The target was an MPN domain-containing protein from Sphingobium phenoxybenzoativorans.

Target sequence: MRSDEALPTLAPAATDNEQALVIFIDEACSPVHLLPLRGHPGHVALPMRTIVEEALVRQCRFLLLYHGHGAGDPSPSPDDILTTRLLCRLLKPLHIRLADHVIYAGKRRFSFRQSGLL

Starting minibinder: SKEEIKEDIKIRLQAFKSVFKNKKKEFRNMENPTADDVRRLKAKGGKKLLLFLKKVKKLYKKIGNKKGVKKVKKKIKKYKKFQKKLRKRIKELE

Predicted complex (target, then binder):
């Protein structure tokens, strides 16, 4: 049985306030591409075009999104929620599922999936 | 909202254009390809690009943009023609 241990378990190492990582996962639950993203504090503009371009050309079935808030509250901002919903809409016709969007702040985390936002 | 639909259209068309341009460039630059090389190129985007364009067509219809519908129909025809060209090339190499 495959386990989630085959997926990268680390958020991107950060020298900046906010970072993100998109993990592209195939049907066998193996990561096929990692897209590290440098965040800007309070800026929720994920590079949707780049994410979608990679999703179009790779054989992936799932995406996993990690997003750091630096110090503070891991709760999603309104822009985080809107951006995540847009990403799900863009992926839907491709039959690619956003498995989760996890926001972390230090040792605390927020899961969109566990919170019912996905 | 109408703004969300326009943003959706924009992103899908930009992604389609980028991927299709790269596929055409890669095909032009192939030297002595095997059938598998062309098969892998054909699979890049594959049916996903058609699904994007069909979605864009639906979205243009929803916001009443008749010029957009006409333009995306042309893109669908061009992409299908290119994919047929790759399929023909694969058969020649088999």

All structures and outcomes below were computed, and none was checked by experiment.

The Q14E variant's predicted engagement with the target faded. Q14, on the binder's first helix, had rested against target R49, whereas E14 only grazed R49 and E53. An acid might seem a natural partner for arginine, but repulsion from target E53 may have offset the attraction. The starting design remained the incumbent.

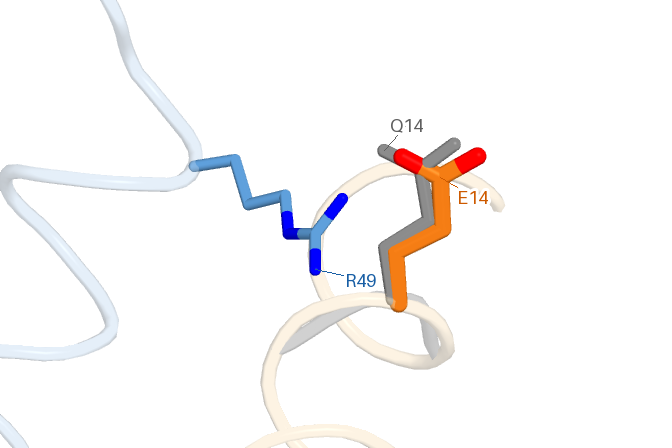
Q14E beside target R49, with the old side chain gray, the new one orange and target residues blue, as in all close-ups. Here and below, any dashes link polar atoms that lie close in one sampled model; the discussion ignores those that don't recur across predictions.

Following K48E+F52I, the complex showed severely impaired predicted binding and had no reliable placement. On the binder's third helix, K48 had hydrogen-bonded to the backbone of target A55 and R58 while lying against L56 and L94. Binder F52 had covered target V52, L56 and L94. Glutamate cannot donate such bonds and isoleucine has less reach than phenylalanine, so either mutation could have been responsible.

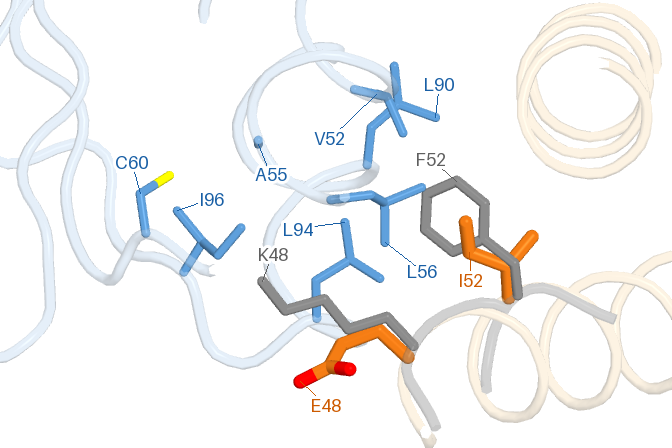
K48E+F52I among target V52, A55, L56, C60, L90, L94 and I96.

With I11A+K48R in place, the binder fell far short of the incumbent in the prediction, and its docking was uncertain. Alanine removed most of the first-helix side chain that had met target M48 and L90. Arginine kept the charge of binder K48, but its broader tip may have fitted the target backbone poorly. The two effects could not be separated.

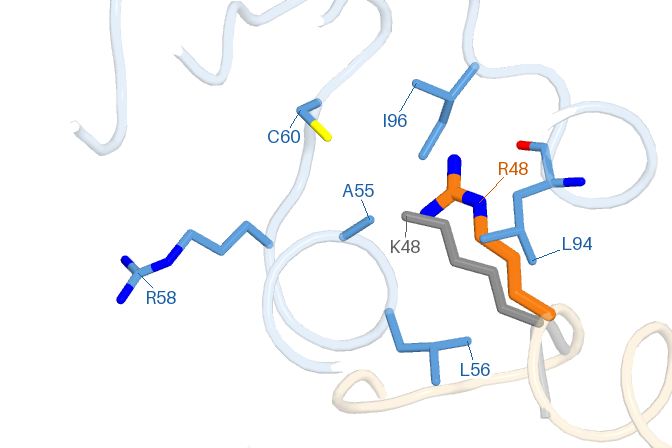
K48R overlaid on the incumbent's pose, near target A55, L56, R58 and L94.

For R40K, the computed verdict was an about equivalent binder. Neither side chain at this second-helix position made lasting contact with the target, so exchanging one positive residue for another probably mattered little. The incumbent stayed.

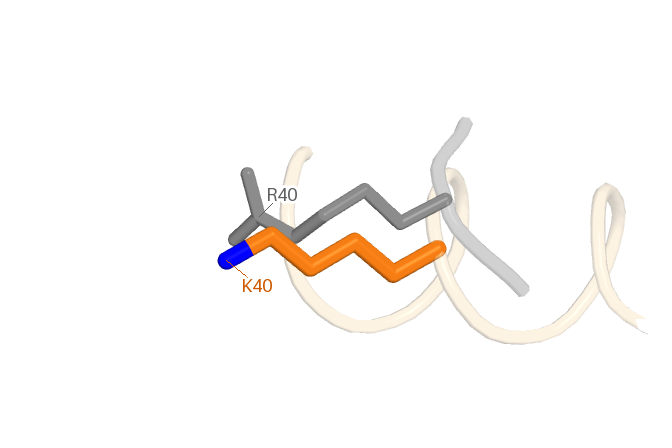
R40K, with no target residue close enough to be drawn.

With A15I+K48V, the binder ranked far below the incumbent in predicted binding, and no dependable complex emerged. Binder A15, on the first helix, had sat against target V52, where isoleucine may have been too bulky. Valine at binder position 48 lacked both the length and the amine with which lysine reached the target backbone.

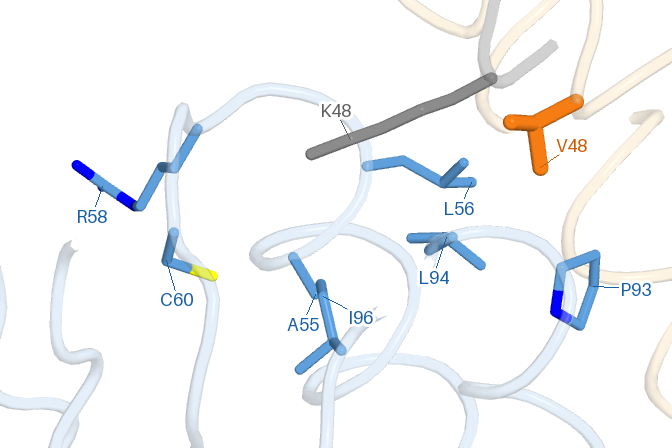
K48V near target A55, L56, R58, C60 and L94.

The S18N+L51W variant's predicted binding was stronger than the incumbent's. On the first helix, N18 preserved serine's hydrogen bond and packing with target E53. On the third, L51 had only brushed target P93, while W51 lay against P93, L94 and H95, and binder F52 also gained contact with P93. The broad indole plausibly covered more of this patch, although neither mutation was tested alone. Both were carried into the new incumbent.

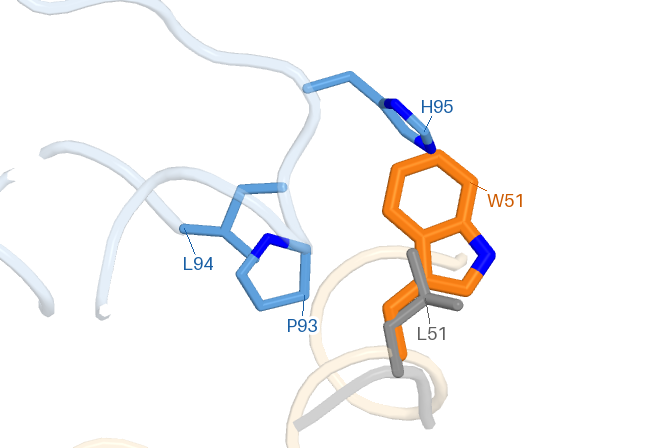
L51W against target P93, L94 and H95.

The N18Y+K44W variant's modelled engagement dropped sharply, leaving no trustworthy pose. Tyrosine replaced the binder's compact hydrogen-bonding partner for target E53. Tryptophan replaced a binder loop lysine that had only skimmed target L56 and V57. Either ring could have crowded the interface.

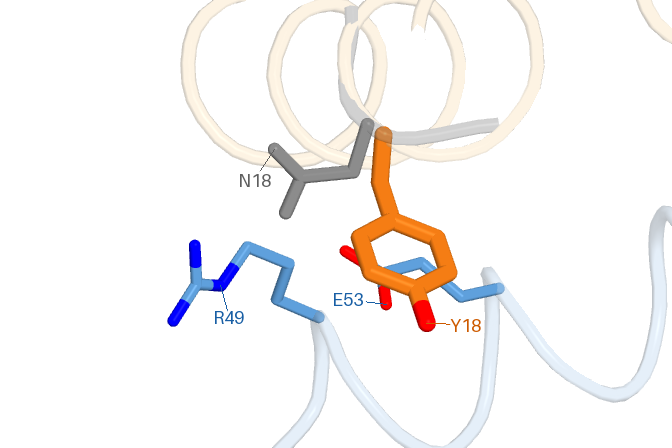
N18Y overlaid on the incumbent's pose, beside target R49 and E53.

Following E7R+A15N, predicted binding was badly impaired and the binder's position was unresolved. E7, on the first helix, had no persistent target contact, though reversing its charge could have acted indirectly. N15 put a larger, polar group where alanine had met target V52. Together with A15I, this suggested limited room there, but both mutations had come with another change.

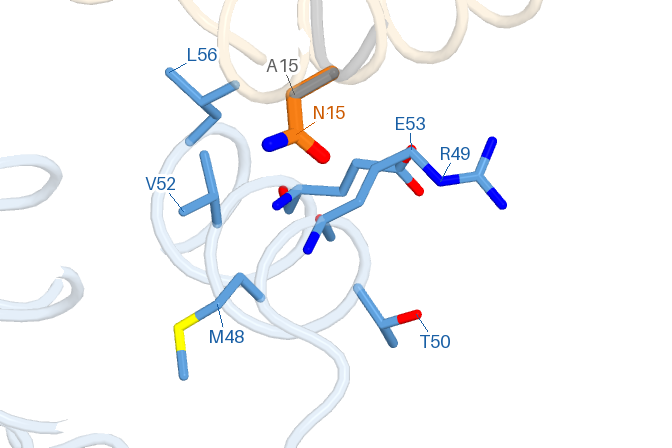
A15N overlaid on the incumbent's pose, near target R49, V52, E53 and L56.

With D8Q in place, the binder was predicted to outperform the incumbent. D8, on the first helix, had been at the fringe of target R89 and L90, while Q8 settled against L90. A longer, uncharged side chain probably suited that leucine better. The gain came even though binder R12 lost its hydrogen bond to the target L90 backbone and binder W51 lost contact with target P93. This design became the incumbent.

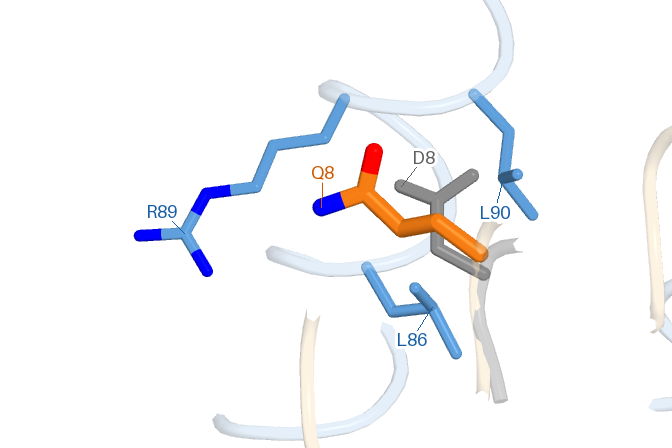
D8Q near target L86, R89 and L90.

For Q8W+Q14Y, the computed verdict was a greatly impaired binder. W8 lay against target R89 instead of L90. Y14 still touched target R49 but lacked the hydrogen bond that Q14 made to it in the incumbent. Binder K44 gained contact with target V57, which evidently did not compensate for whatever the rings had cost.

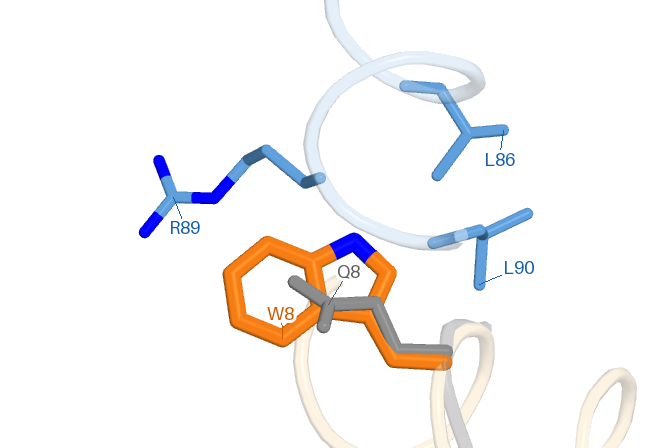
Q8W near target L86, R89 and L90.

With R12F, the binder ranked far beneath the incumbent in the prediction. R12, on the first helix, had hydrogen-bonded to the backbone of target R89 while resting on L90. F12 touched L90 and P93 but could not form that bond. Binder A15 regained a lapsed contact with target V52, while binder V19 lost target L56 and binder F52 lost target P93. The missing polar anchor was a likely cause.

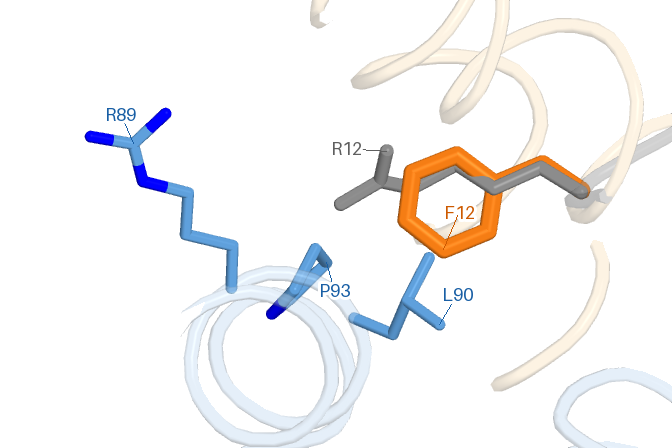
R12F beside target R89, L90 and P93.

The R12L variant's predicted binding was much weaker than the incumbent's. L12 contacted target V52 and L90, binder A15 again met V52, and binder K48 added a hydrogen bond to the backbone of target C60. Both an aromatic and an aliphatic replacement had now lost the bond to target R89, suggesting that hydrophobic contact could not stand in for it.

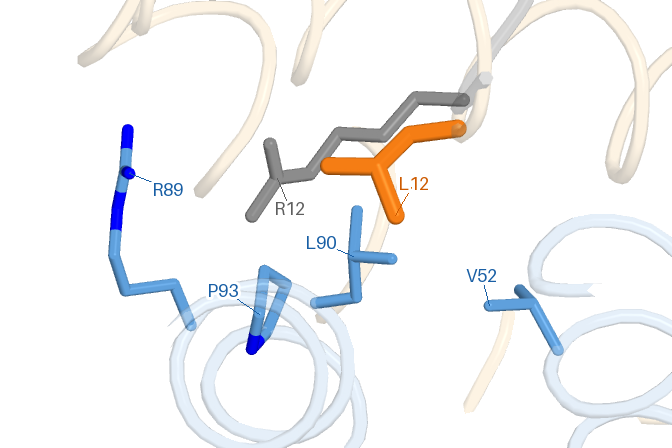
R12L near target V52, R89, L90 and P93.

The I11T+G45K variant's predicted engagement fell steeply, and the binder found no convincing placement. Threonine offered a smaller, more polar surface to target M48 and L90. G45, in the loop before the binder's third helix, had formed a backbone-to-backbone hydrogen bond with target L56. Adding a side chain may have obstructed that close approach or strained the loop.

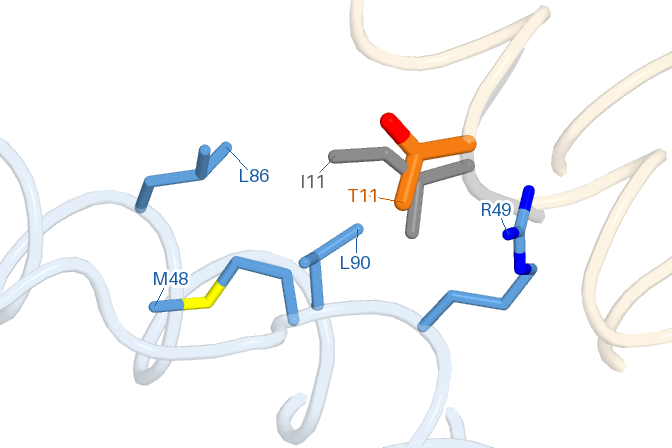
I11T overlaid on the incumbent's pose, near target M48, R49, L86 and L90.

Following I11M+G45M, predicted binding was again heavily impaired, with no reliable pose. Methionine kept binder position 11 hydrophobic, though with a different shape to present to target M48 and L90. The loss of binder G45 was shared with the previous design, which cast suspicion on it without clearing M11.

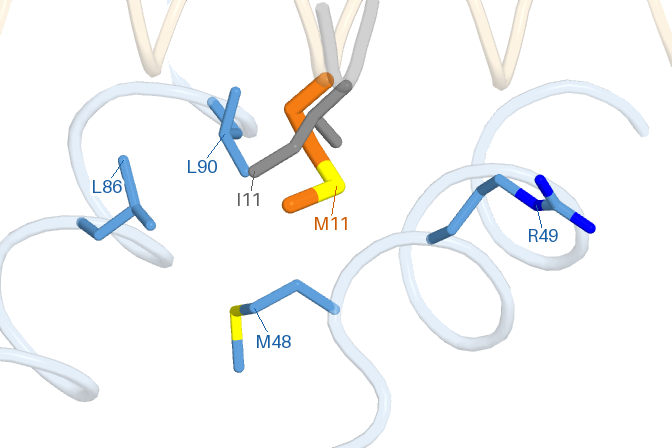
I11M near target M48, R49, L86 and L90.

With Q14M+F52L in place, the binder was predicted to underperform the incumbent by a wide margin. M14 kept contact with target R49 but lost the hydrogen bond. Binder L52 held on to target L56 and L94 while giving up V52 and P93, and binder A15 picked up target V52. This design alone could not show which loss mattered.

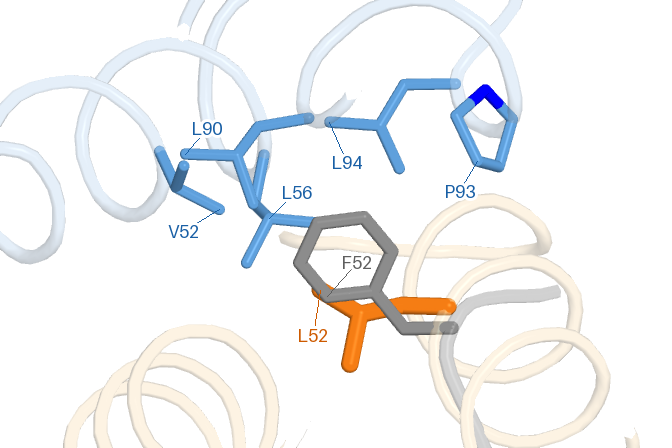
F52L among target V52, L56, L90, P93 and L94.

For Q14W+G45V, the computed verdict was a far poorer binder with an uncertain pose. Tryptophan put a large ring in place of the amide that had bonded to target R49. Valine introduced a branched side chain where the binder loop met the backbone of target L56. Either could have disrupted the fit.

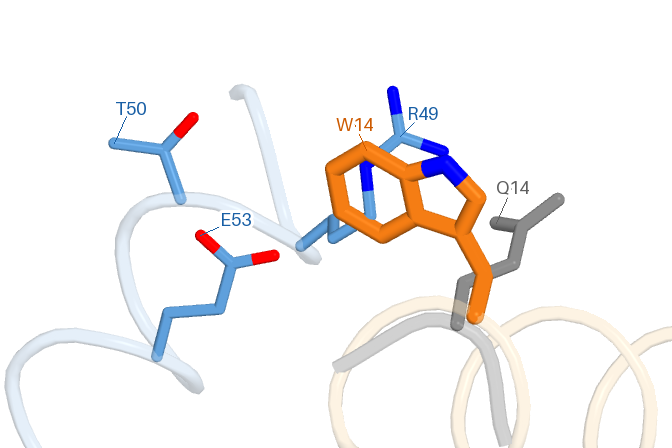
Q14W overlaid on the incumbent's pose, near target R49, T50 and E53.

With V19M+K48Q, the binder's predicted rank was far below the incumbent's, and no credible complex formed. V19, on the first helix, had nestled against target E53, L56 and V57, where methionine may have been too long. Glutamine can donate hydrogen bonds, but it lacked the reach and charge that binder K48 had brought to the backbone of target A55 and R58.

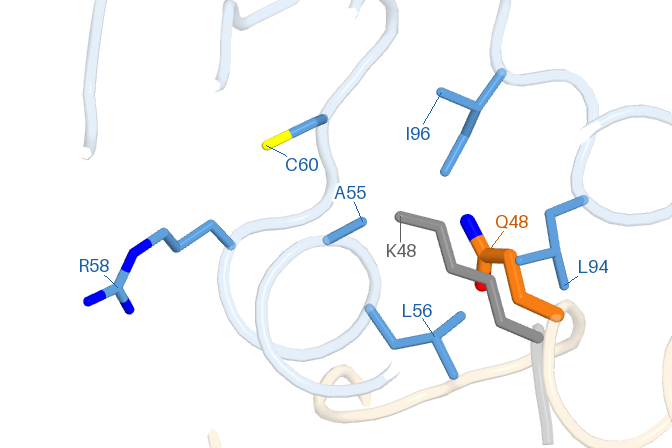
K48Q near target A55, L56, R58, C60 and L94.

The I11E+R12Q variant's modelled binding was far weaker than the incumbent's, and its placement was unreliable. E11 brought a charge to the position facing hydrophobic target M48 and L90. Q12 shortened and neutralized the side chain that had reached the target R89 backbone. Both changes plausibly hurt.

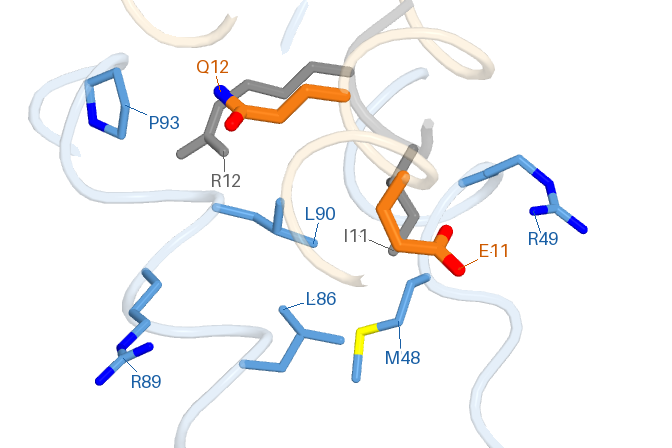
I11E+R12Q near target M48, R49, L86, R89, L90 and P93.

The L49M+F52L variant's predicted engagement intensified. M49, on the third helix, lay against target L56 as leucine had. Binder L52 again kept target L56 and L94 while releasing V52 and P93, and binder A15 met target V52. The contacts did not explain the gain. F52L had fared very differently alongside Q14M, so the earlier loss may have come from replacing Q14, or L52 may have needed the flexible M49 nearby. Both mutations were kept.

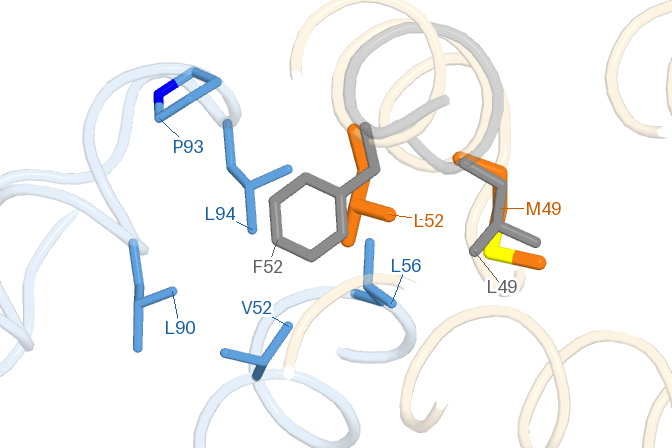
L49M+F52L near target V52, L56, L90, P93 and L94.

That design was the best overall. It carried D8Q, S18N, L49M, L51W and F52L, ranked far above the start in predicted binding, and had a confidently modelled interface.

Final sequence: SKEEIKEQIKIRLQAFKNVFKNKKKEFRNMENPTADDVRRLKAKGGKKMLWLLKKVKKLYKKIGNKKGVKKVKKKIKKYKKFQKKLRKRIKELE

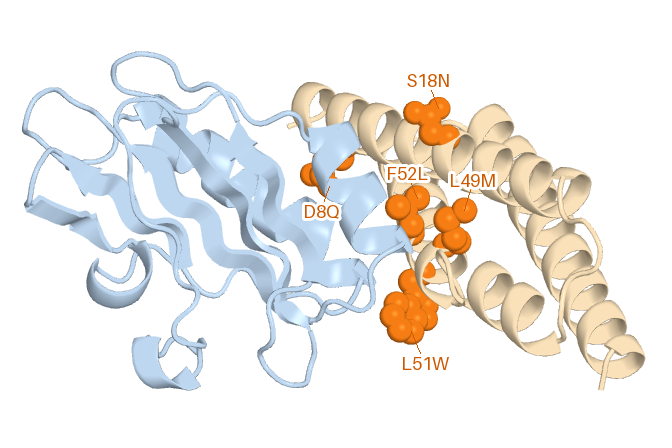
The final complex, with the target pale blue, the binder pale orange and side chains that differ from the start shown as orange spheres.

The predictions favored a binder that covered the target's hydrophobic helical surface and secured it with hydrogen bonds to the target backbone. On the binder's first helix, that meant an uncharged Q8, hydrophobic I11 against target M48 and L90, and R12 reaching the target R89 backbone. Further along, it meant Q14 beside target R49, a small A15 against target V52, a compact polar N18 at target E53, and V19 against target L56 and V57. In the binder's loop and third helix, the predictions favored G45 at the target L56 backbone and K48 bonding to the backbone of target A55 and R58. Hydrophobic M49, W51 and L52 together covered target L56, L94 and H95, with binder K55 resting against target P93.

The clearest changes to avoid, each tested alone, were a hydrophobic residue at binder position 12 and glutamate at 14. Every design that replaced binder I11, A15, V19, G45 or K48, or put an aromatic ring at 8, 14 or 18, was also predicted to bind far worse, but those mutations came in pairs and their individual costs remained uncertain.